Side-chain replacements in an antibody Fv directed at a fungal IBR domain-containing protein

The target was an IBR domain-containing protein from the fungal group Dikarya, and the sequence used may represent a single domain of it.

Target sequence: MSAASVEVNDGVFCAEHLREVCDDCNADFREENDSFYGFDTAERDPIICPPTSLNGDGAYECKKHHNWTCIQCFSWKKQIVKARRAAKETGT

The binder was an antibody Fv, whose heavy- and light-chain residues carry the prefixes H: and L: and are numbered sequentially along each chain. Residues without a prefix belong to the target.

Starting Fv: VH: QVQLQQSGAEVKKPGESLKISCEASGYDFDDYQIGWVRQMPGKGLEWMGIIDAYADYIRYSPPFQGQVTITADRSITTAYLEWSSLKASDTAMYYCARLSYRRGNFVFDPWGQGTLVTVSS VL: DIQMTQSPDSLAVSLGERATINCESSQTLFKEIRQANLLAWYQQKPGQPPKLLISWASTRASGVPDRFSGSGSGTSFTLTISSLQAEDVAVYYCQQTLKIPFTFGQGTRLEIK

The site centred on two helical stretches, around Glu32 to Tyr37 and Lys77 to Arg85, and took in the loop from Gly38 to Asp40 and residues near the amino terminus. All structures were modelled, and every statement about binding is a prediction drawn from them rather than a measurement. Each mutant was built on, and compared with, the best design then available, termed the parent sequence.

Valine in place of H:Ala55 was evaluated first, and this binder was predicted to bind far more weakly than the parent sequence. Like alanine, valine lay against Phe39 and Val81, but H:Asp31 lost its hydrogen bond to Lys77 and H:Gln33 lost contact with Gly38. The branched side chain was probably too bulky for this part of CDR-H2 and displaced its neighbours.

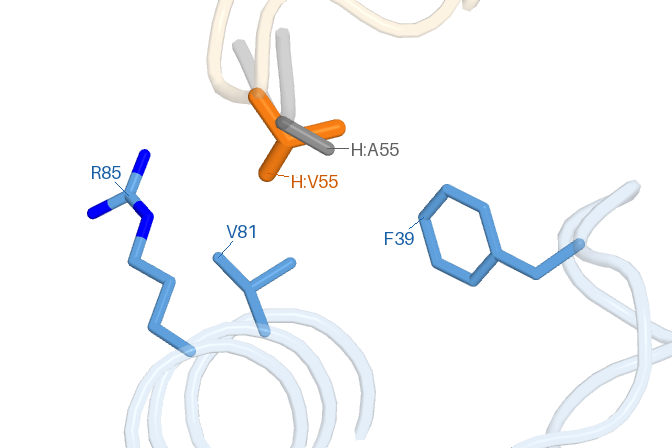
Valine in place of H:Ala55 near Phe39, Val81 and Arg85, with the old side chain gray, the new one orange and target residues blue. Only one of the repeated predictions is pictured each time, with dashes for its possible hydrogen bonds; a bond that most other predictions lack is treated as absent in the text.

With proline in place of L:Glu32, the predicted affinity was about the same as that of the parent sequence. Neither residue made lasting contact with the target, which may explain why this CDR-L1 position tolerated both the loss of a charge and a more constrained backbone.

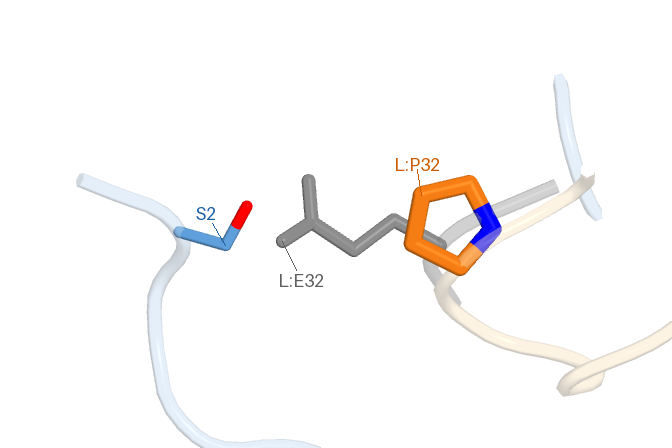
Proline in place of L:Glu32, shown with Ser2.

The binder bearing arginine in place of H:Tyr57 underperformed the parent sequence in the prediction. In CDR-H2, tyrosine had rested against Phe39 and Asp40 and hydrogen-bonded to the Asp40 backbone. Arginine kept the Phe39 contact, bonded to the Gly38 backbone and formed a salt bridge with Asp40, but brought its positive charge close to Arg84. Repulsion and the loss of an aromatic face plausibly outweighed the new pairing.

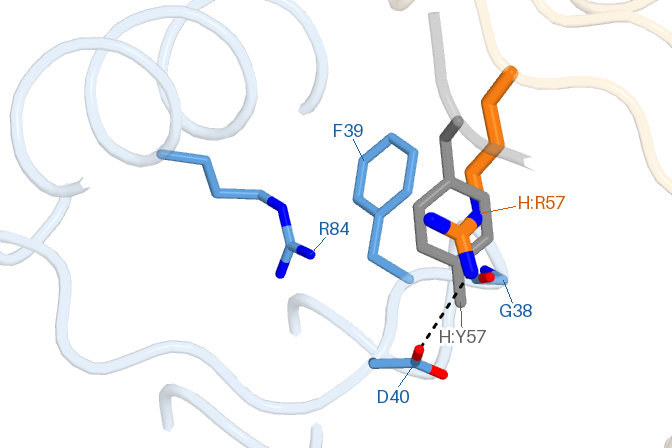
Arginine in place of H:Tyr57, shown with Gly38, Phe39, Asp40 and Arg84.

Phenylalanine in place of H:Tyr54 gave a binder expected to bind about as strongly as the parent sequence. The ring still lay along Lys78 and Val81, and the backbone hydrogen bond to Arg85 survived. The tyrosine hydroxyl therefore appeared to contribute little at this CDR-H2 position.

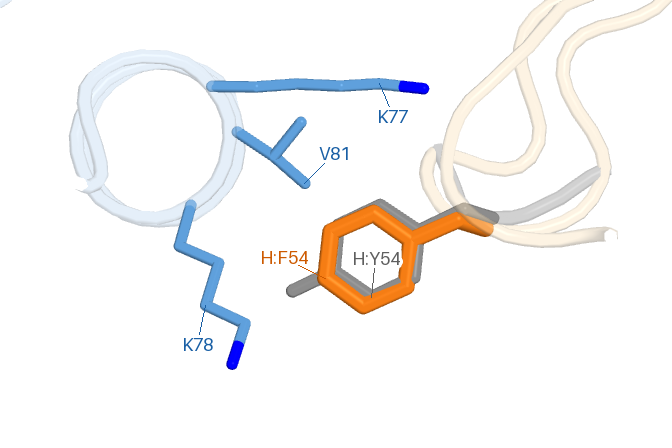
Phenylalanine in place of H:Tyr54, shown with Lys77, Lys78 and Val81.

For the mutant with glutamate in place of H:Ala55, the computed affinity was far lower than that of the parent sequence. Glutamate reached Arg85 to form a salt bridge and still touched Val81, but gave up Phe39. As with valine, a larger side chain seemed ill suited to this small hydrophobic space, and a charge there would also be costly to strip of water.

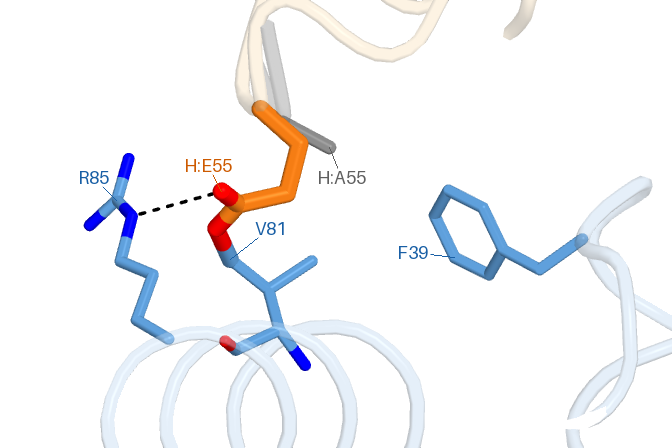
Glutamate in place of H:Ala55, shown with Phe39, Val81 and Arg85.

The binder carrying glycine in place of H:Ala55 was predicted to underperform the parent sequence. Without the methyl group, the contacts with Phe39 and Val81 disappeared, and neighbouring H:Tyr54 leaned on Arg85 instead of hydrogen-bonding to it. Taken together, the replacements at this position suggested a space that a methyl group filled and larger groups overfilled.

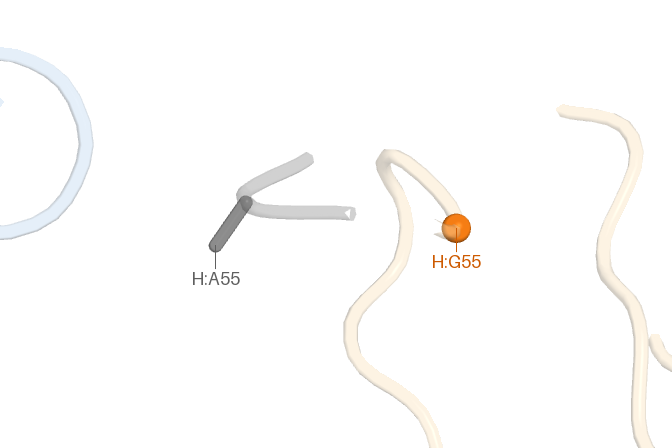
Glycine in place of H:Ala55, with the old binder superimposed on the new pose and no target residue near enough to be drawn.

Glycine in place of H:Tyr101 was evaluated next, and the mutant was predicted to bind about as strongly as the parent sequence. This CDR-H3 tyrosine had covered Phe36 and Tyr37 and hydrogen-bonded to Lys77, whereas glycine only grazed Phe36. The contacts did not explain why so large a loss was tolerated.

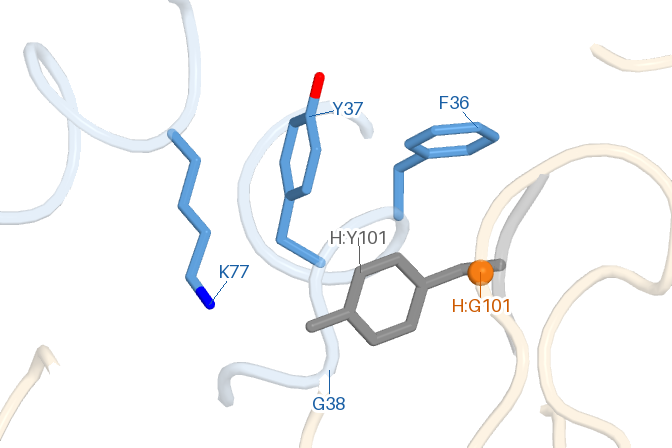
Glycine in place of H:Tyr101, shown with Phe36, Tyr37, Gly38 and Lys77.

With tyrosine in place of L:Leu38, the modelled affinity was higher than that of the parent sequence. Leucine had made no persistent contact from this CDR-L1 position, while the longer tyrosine just reached Glu32. The ring may have filled space at the edge of the interface, although so light a contact hardly accounted for the gain. The replacement was carried forward into the parent sequence.

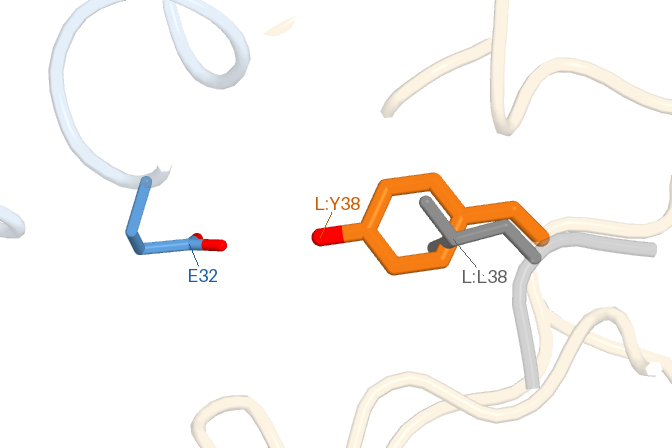
Tyrosine in place of L:Leu38, shown with Glu32.

The binder bearing threonine in place of H:Arg102 performed like the parent sequence in the prediction. Arginine had no stable contact with the target at this stage, and threonine merely brushed Phe36. In this background, the CDR-H3 position seemed to need neither length nor charge.

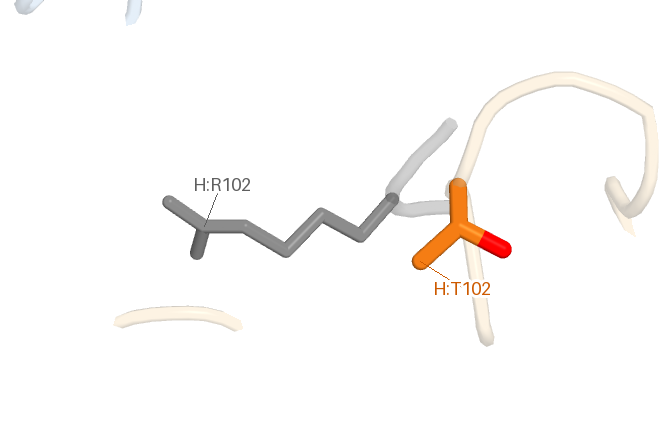
Threonine in place of H:Arg102, with no target residue near enough to be drawn.

Asparagine in place of H:Arg59 produced a binder predicted to bind about as strongly as the parent sequence. The CDR-H2 arginine had paired with Asp40 but also lay near the like-charged Arg84. Asparagine scarcely reached Asp40, to which H:Tyr57 gained a hydrogen bond. Attraction and repulsion were removed together, and their effects may have cancelled.

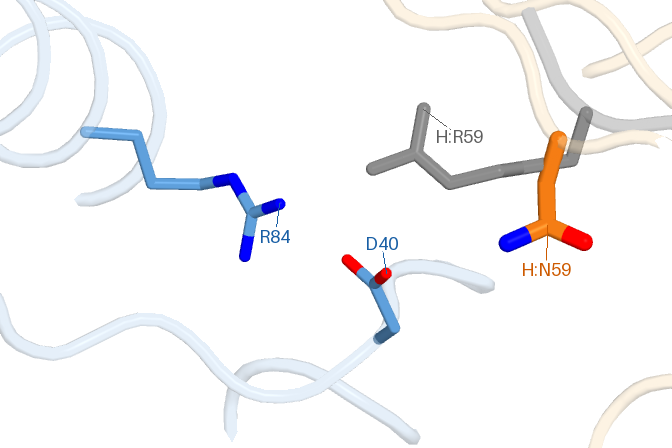
Asparagine in place of H:Arg59, shown with Asp40 and Arg84.

The predicted affinity of the mutant with methionine in place of H:Asp52 was lower than that of the parent sequence. Aspartate had touched Phe39 and formed a salt bridge from CDR-H2 to Lys77. Methionine nestled against Phe39 and Val81 but could not pair with the lysine, which also lost its hydrogen bond from H:Asp30. The added hydrophobic contact, and a new salt bridge between H:Asp56 and Lys88, apparently failed to compensate.

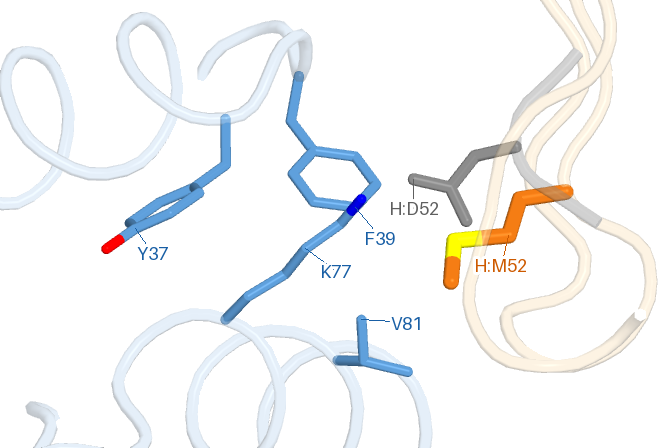
Methionine in place of H:Asp52, shown with Tyr37, Phe39, Lys77 and Val81.

The binder with arginine in place of H:Leu99 was computed to underperform the parent sequence. Leucine, at the base of CDR-H3, had only skimmed Gly38. Arginine extended towards Ser35 and Tyr37 as well, but its contacts remained faint and it formed no salt bridge. It may have placed an unpaired charge in a sheltered spot.

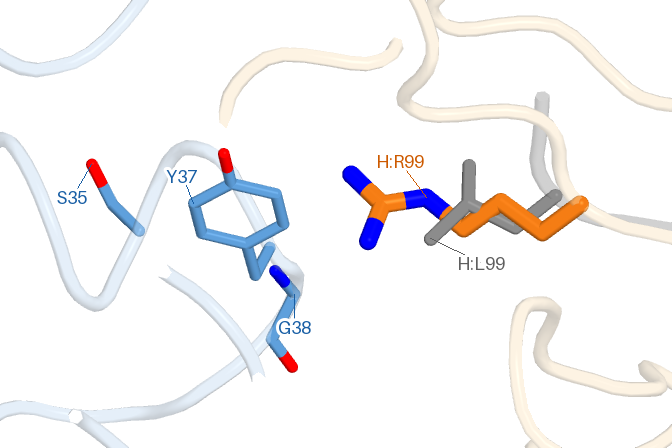
Arginine in place of H:Leu99, shown with Ser35, Tyr37 and Gly38.

Arginine in place of H:Tyr57 was evaluated again, now alongside L:Tyr38, and was predicted to bind more weakly than the parent sequence. It once more touched Phe39 and paired with Asp40 close to Arg84, while H:Gln33 lost its hold on Gly38. The repetition supported the inference that a positive charge was a poor substitute for the ring.

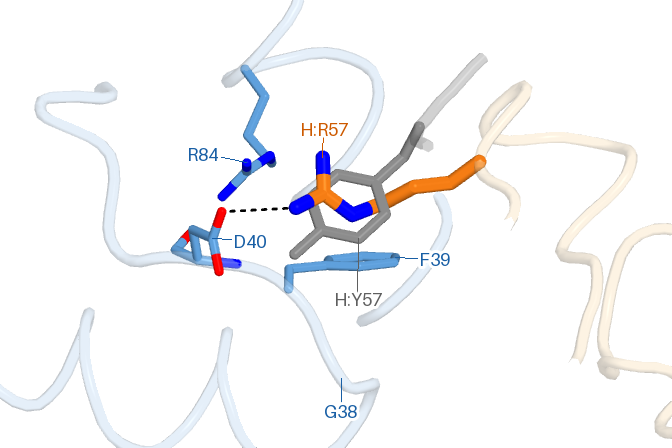
Arginine in place of H:Tyr57 in the L:Tyr38 background, shown with Gly38, Phe39, Asp40 and Arg84.

With tryptophan in place of H:Tyr57, the predicted affinity was higher than that of the parent sequence. The indole gave up tyrosine's contacts with Asp40 and lay across Gly38 and Phe39, where the absence of a side chain on glycine could let a flat ring approach closely. H:Asp28 and H:Asp31 gained salt bridges to Lys78, and H:Gln33 left Gly38. Because these shifts had also accompanied arginine, the broad, uncharged ring was the likelier source of the gain. Tryptophan was retained in the parent sequence.

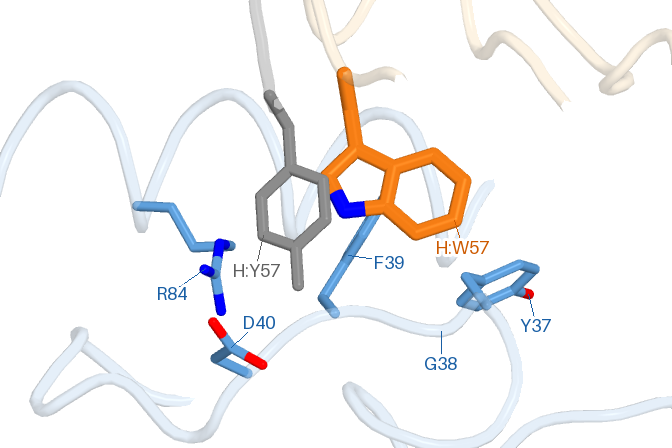
Tryptophan in place of H:Tyr57, shown with Tyr37, Gly38, Phe39, Asp40 and Arg84.

The binder bearing tyrosine in place of H:Asp28 fell far short of the parent sequence in the prediction. The CDR-H1 salt bridge to Lys78 was exchanged for a glancing contact with Ile71, and H:Arg102 lost a hydrogen bond to the Phe74 backbone. The recently formed charge pair thus appeared important, although the starting design had lacked it.

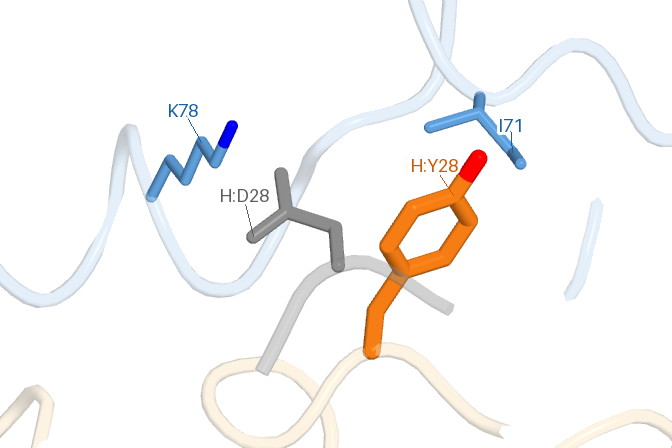
Tyrosine in place of H:Asp28, shown with Ile71 and Lys78.

Tyrosine in place of H:Asp52 yielded a binder expected to bind far more weakly than the parent sequence. The ring pressed against Phe39 and Lys77, but the salt bridge to Lys77 was gone, as were those from H:Asp28 and H:Asp31 to Lys78. Together with the methionine mutant, this pointed to a need for a compact acidic residue, with bulk probably unsettling the adjacent loop.

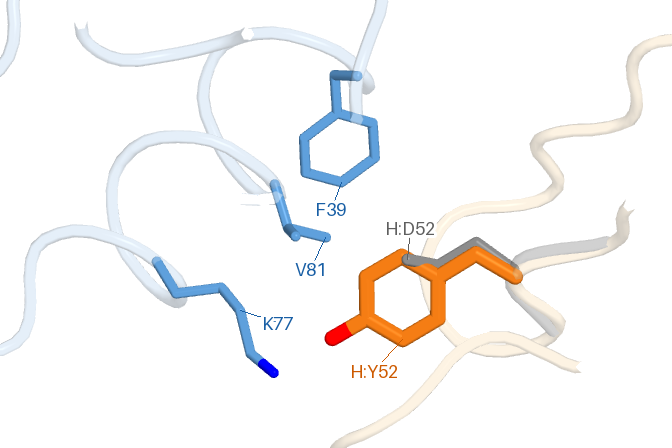
Tyrosine in place of H:Asp52, with the old binder superimposed on the new pose, shown with Phe39, Lys77 and Val81.

For the mutant with histidine in place of H:Phe106, the computed affinity was higher than that of the parent sequence. Histidine preserved the CDR-H3 contact with Phe36 and added a hydrogen bond to its backbone. L:Lys31 also bonded to Ser35, while H:Arg103 moved off Trp68. A ring able both to pack and to hydrogen-bond seemed to suit this spot, and histidine joined the parent sequence.

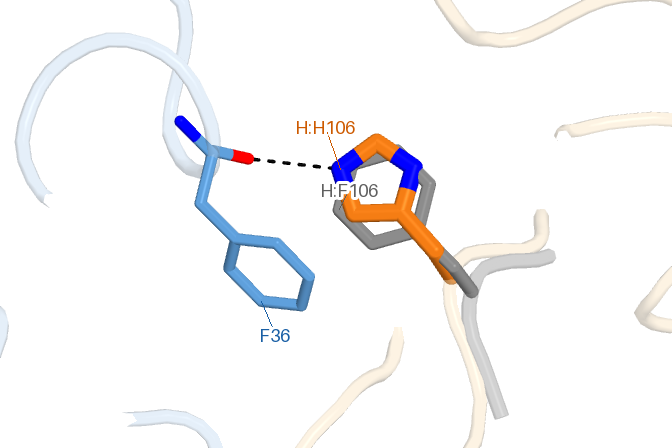
Histidine in place of H:Phe106, shown with Phe36.

The binder bearing methionine in place of H:Gln33 was predicted to underperform the parent sequence by a wide margin. Glutamine had hydrogen-bonded from CDR-H1 to the Tyr37 backbone, whereas methionine offered only nonpolar contact with Gly38 and Phe39. The salt bridge from H:Asp56 to Arg85 was also lost. Leaving a backbone group without its polar partner probably cost more than the packing returned.

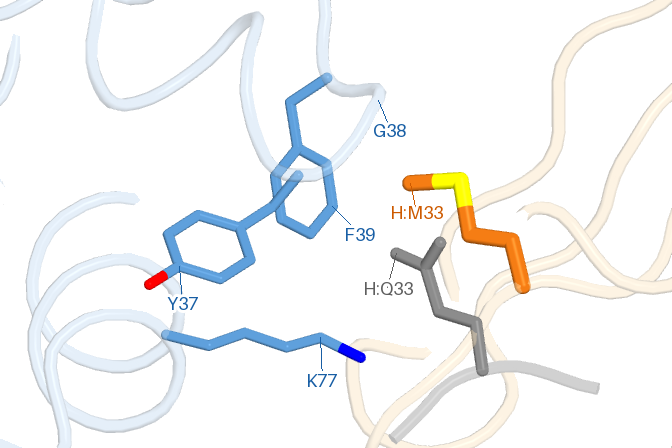
Methionine in place of H:Gln33, shown with Tyr37, Gly38, Phe39 and Lys77.

The best design overall combined L:Tyr38, H:Trp57 and H:His106 and was predicted to bind far more strongly than the starting Fv. Its interface was modelled with confidence, and in it L:Tyr38 had come to rest against Phe36.

Final Fv: VH: QVQLQQSGAEVKKPGESLKISCEASGYDFDDYQIGWVRQMPGKGLEWMGIIDAYADWIRYSPPFQGQVTITADRSITTAYLEWSSLKASDTAMYYCARLSYRRGNHVFDPWGQGTLVTVSS VL: DIQMTQSPDSLAVSLGERATINCESSQTLFKEIRQANYLAWYQQKPGQPPKLLISWASTRASGVPDRFSGSGSGTSFTLTISSLQAEDVAVYYCQQTLKIPFTFGQGTRLEIK

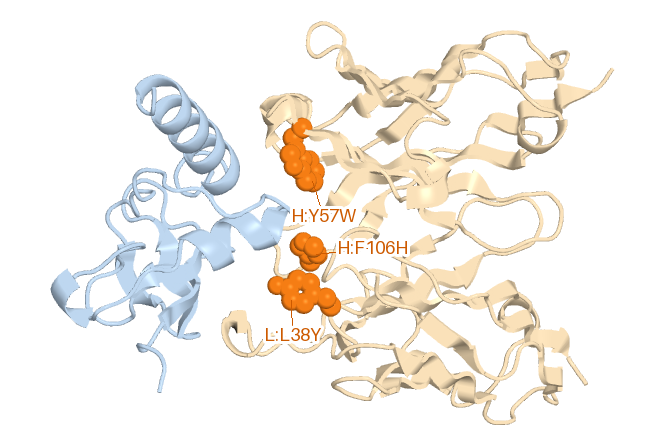
The whole final complex, with the target pale blue, the binder pale orange and the side chains that differ from the start as orange spheres.

For the basic helix of this target, the predictions favored acidic partners, with H:Asp52 facing Lys77 and H:Asp28 facing Lys78. Around Phe36 to Phe39 they favored a broad aromatic ring at H:57, tyrosine at L:38, and side chains able to hydrogen-bond to the target backbone at H:33 and H:106. Alanine best fitted H:55 against Phe39 and Val81, and either ring tested served at H:54. H:Asp31, H:Asp56, L:Lys31, L:Ile33 and L:Arg34 also contributed contacts but were not varied, while L:32, H:59, H:101 and H:102 tolerated the single replacement tried at each. The changes to avoid, on these predictions, were enlarging or removing the methyl group at H:55, introducing arginine at H:57 or H:99, and trading the polar side chains at H:28, H:33 or H:52 for hydrophobic bulk.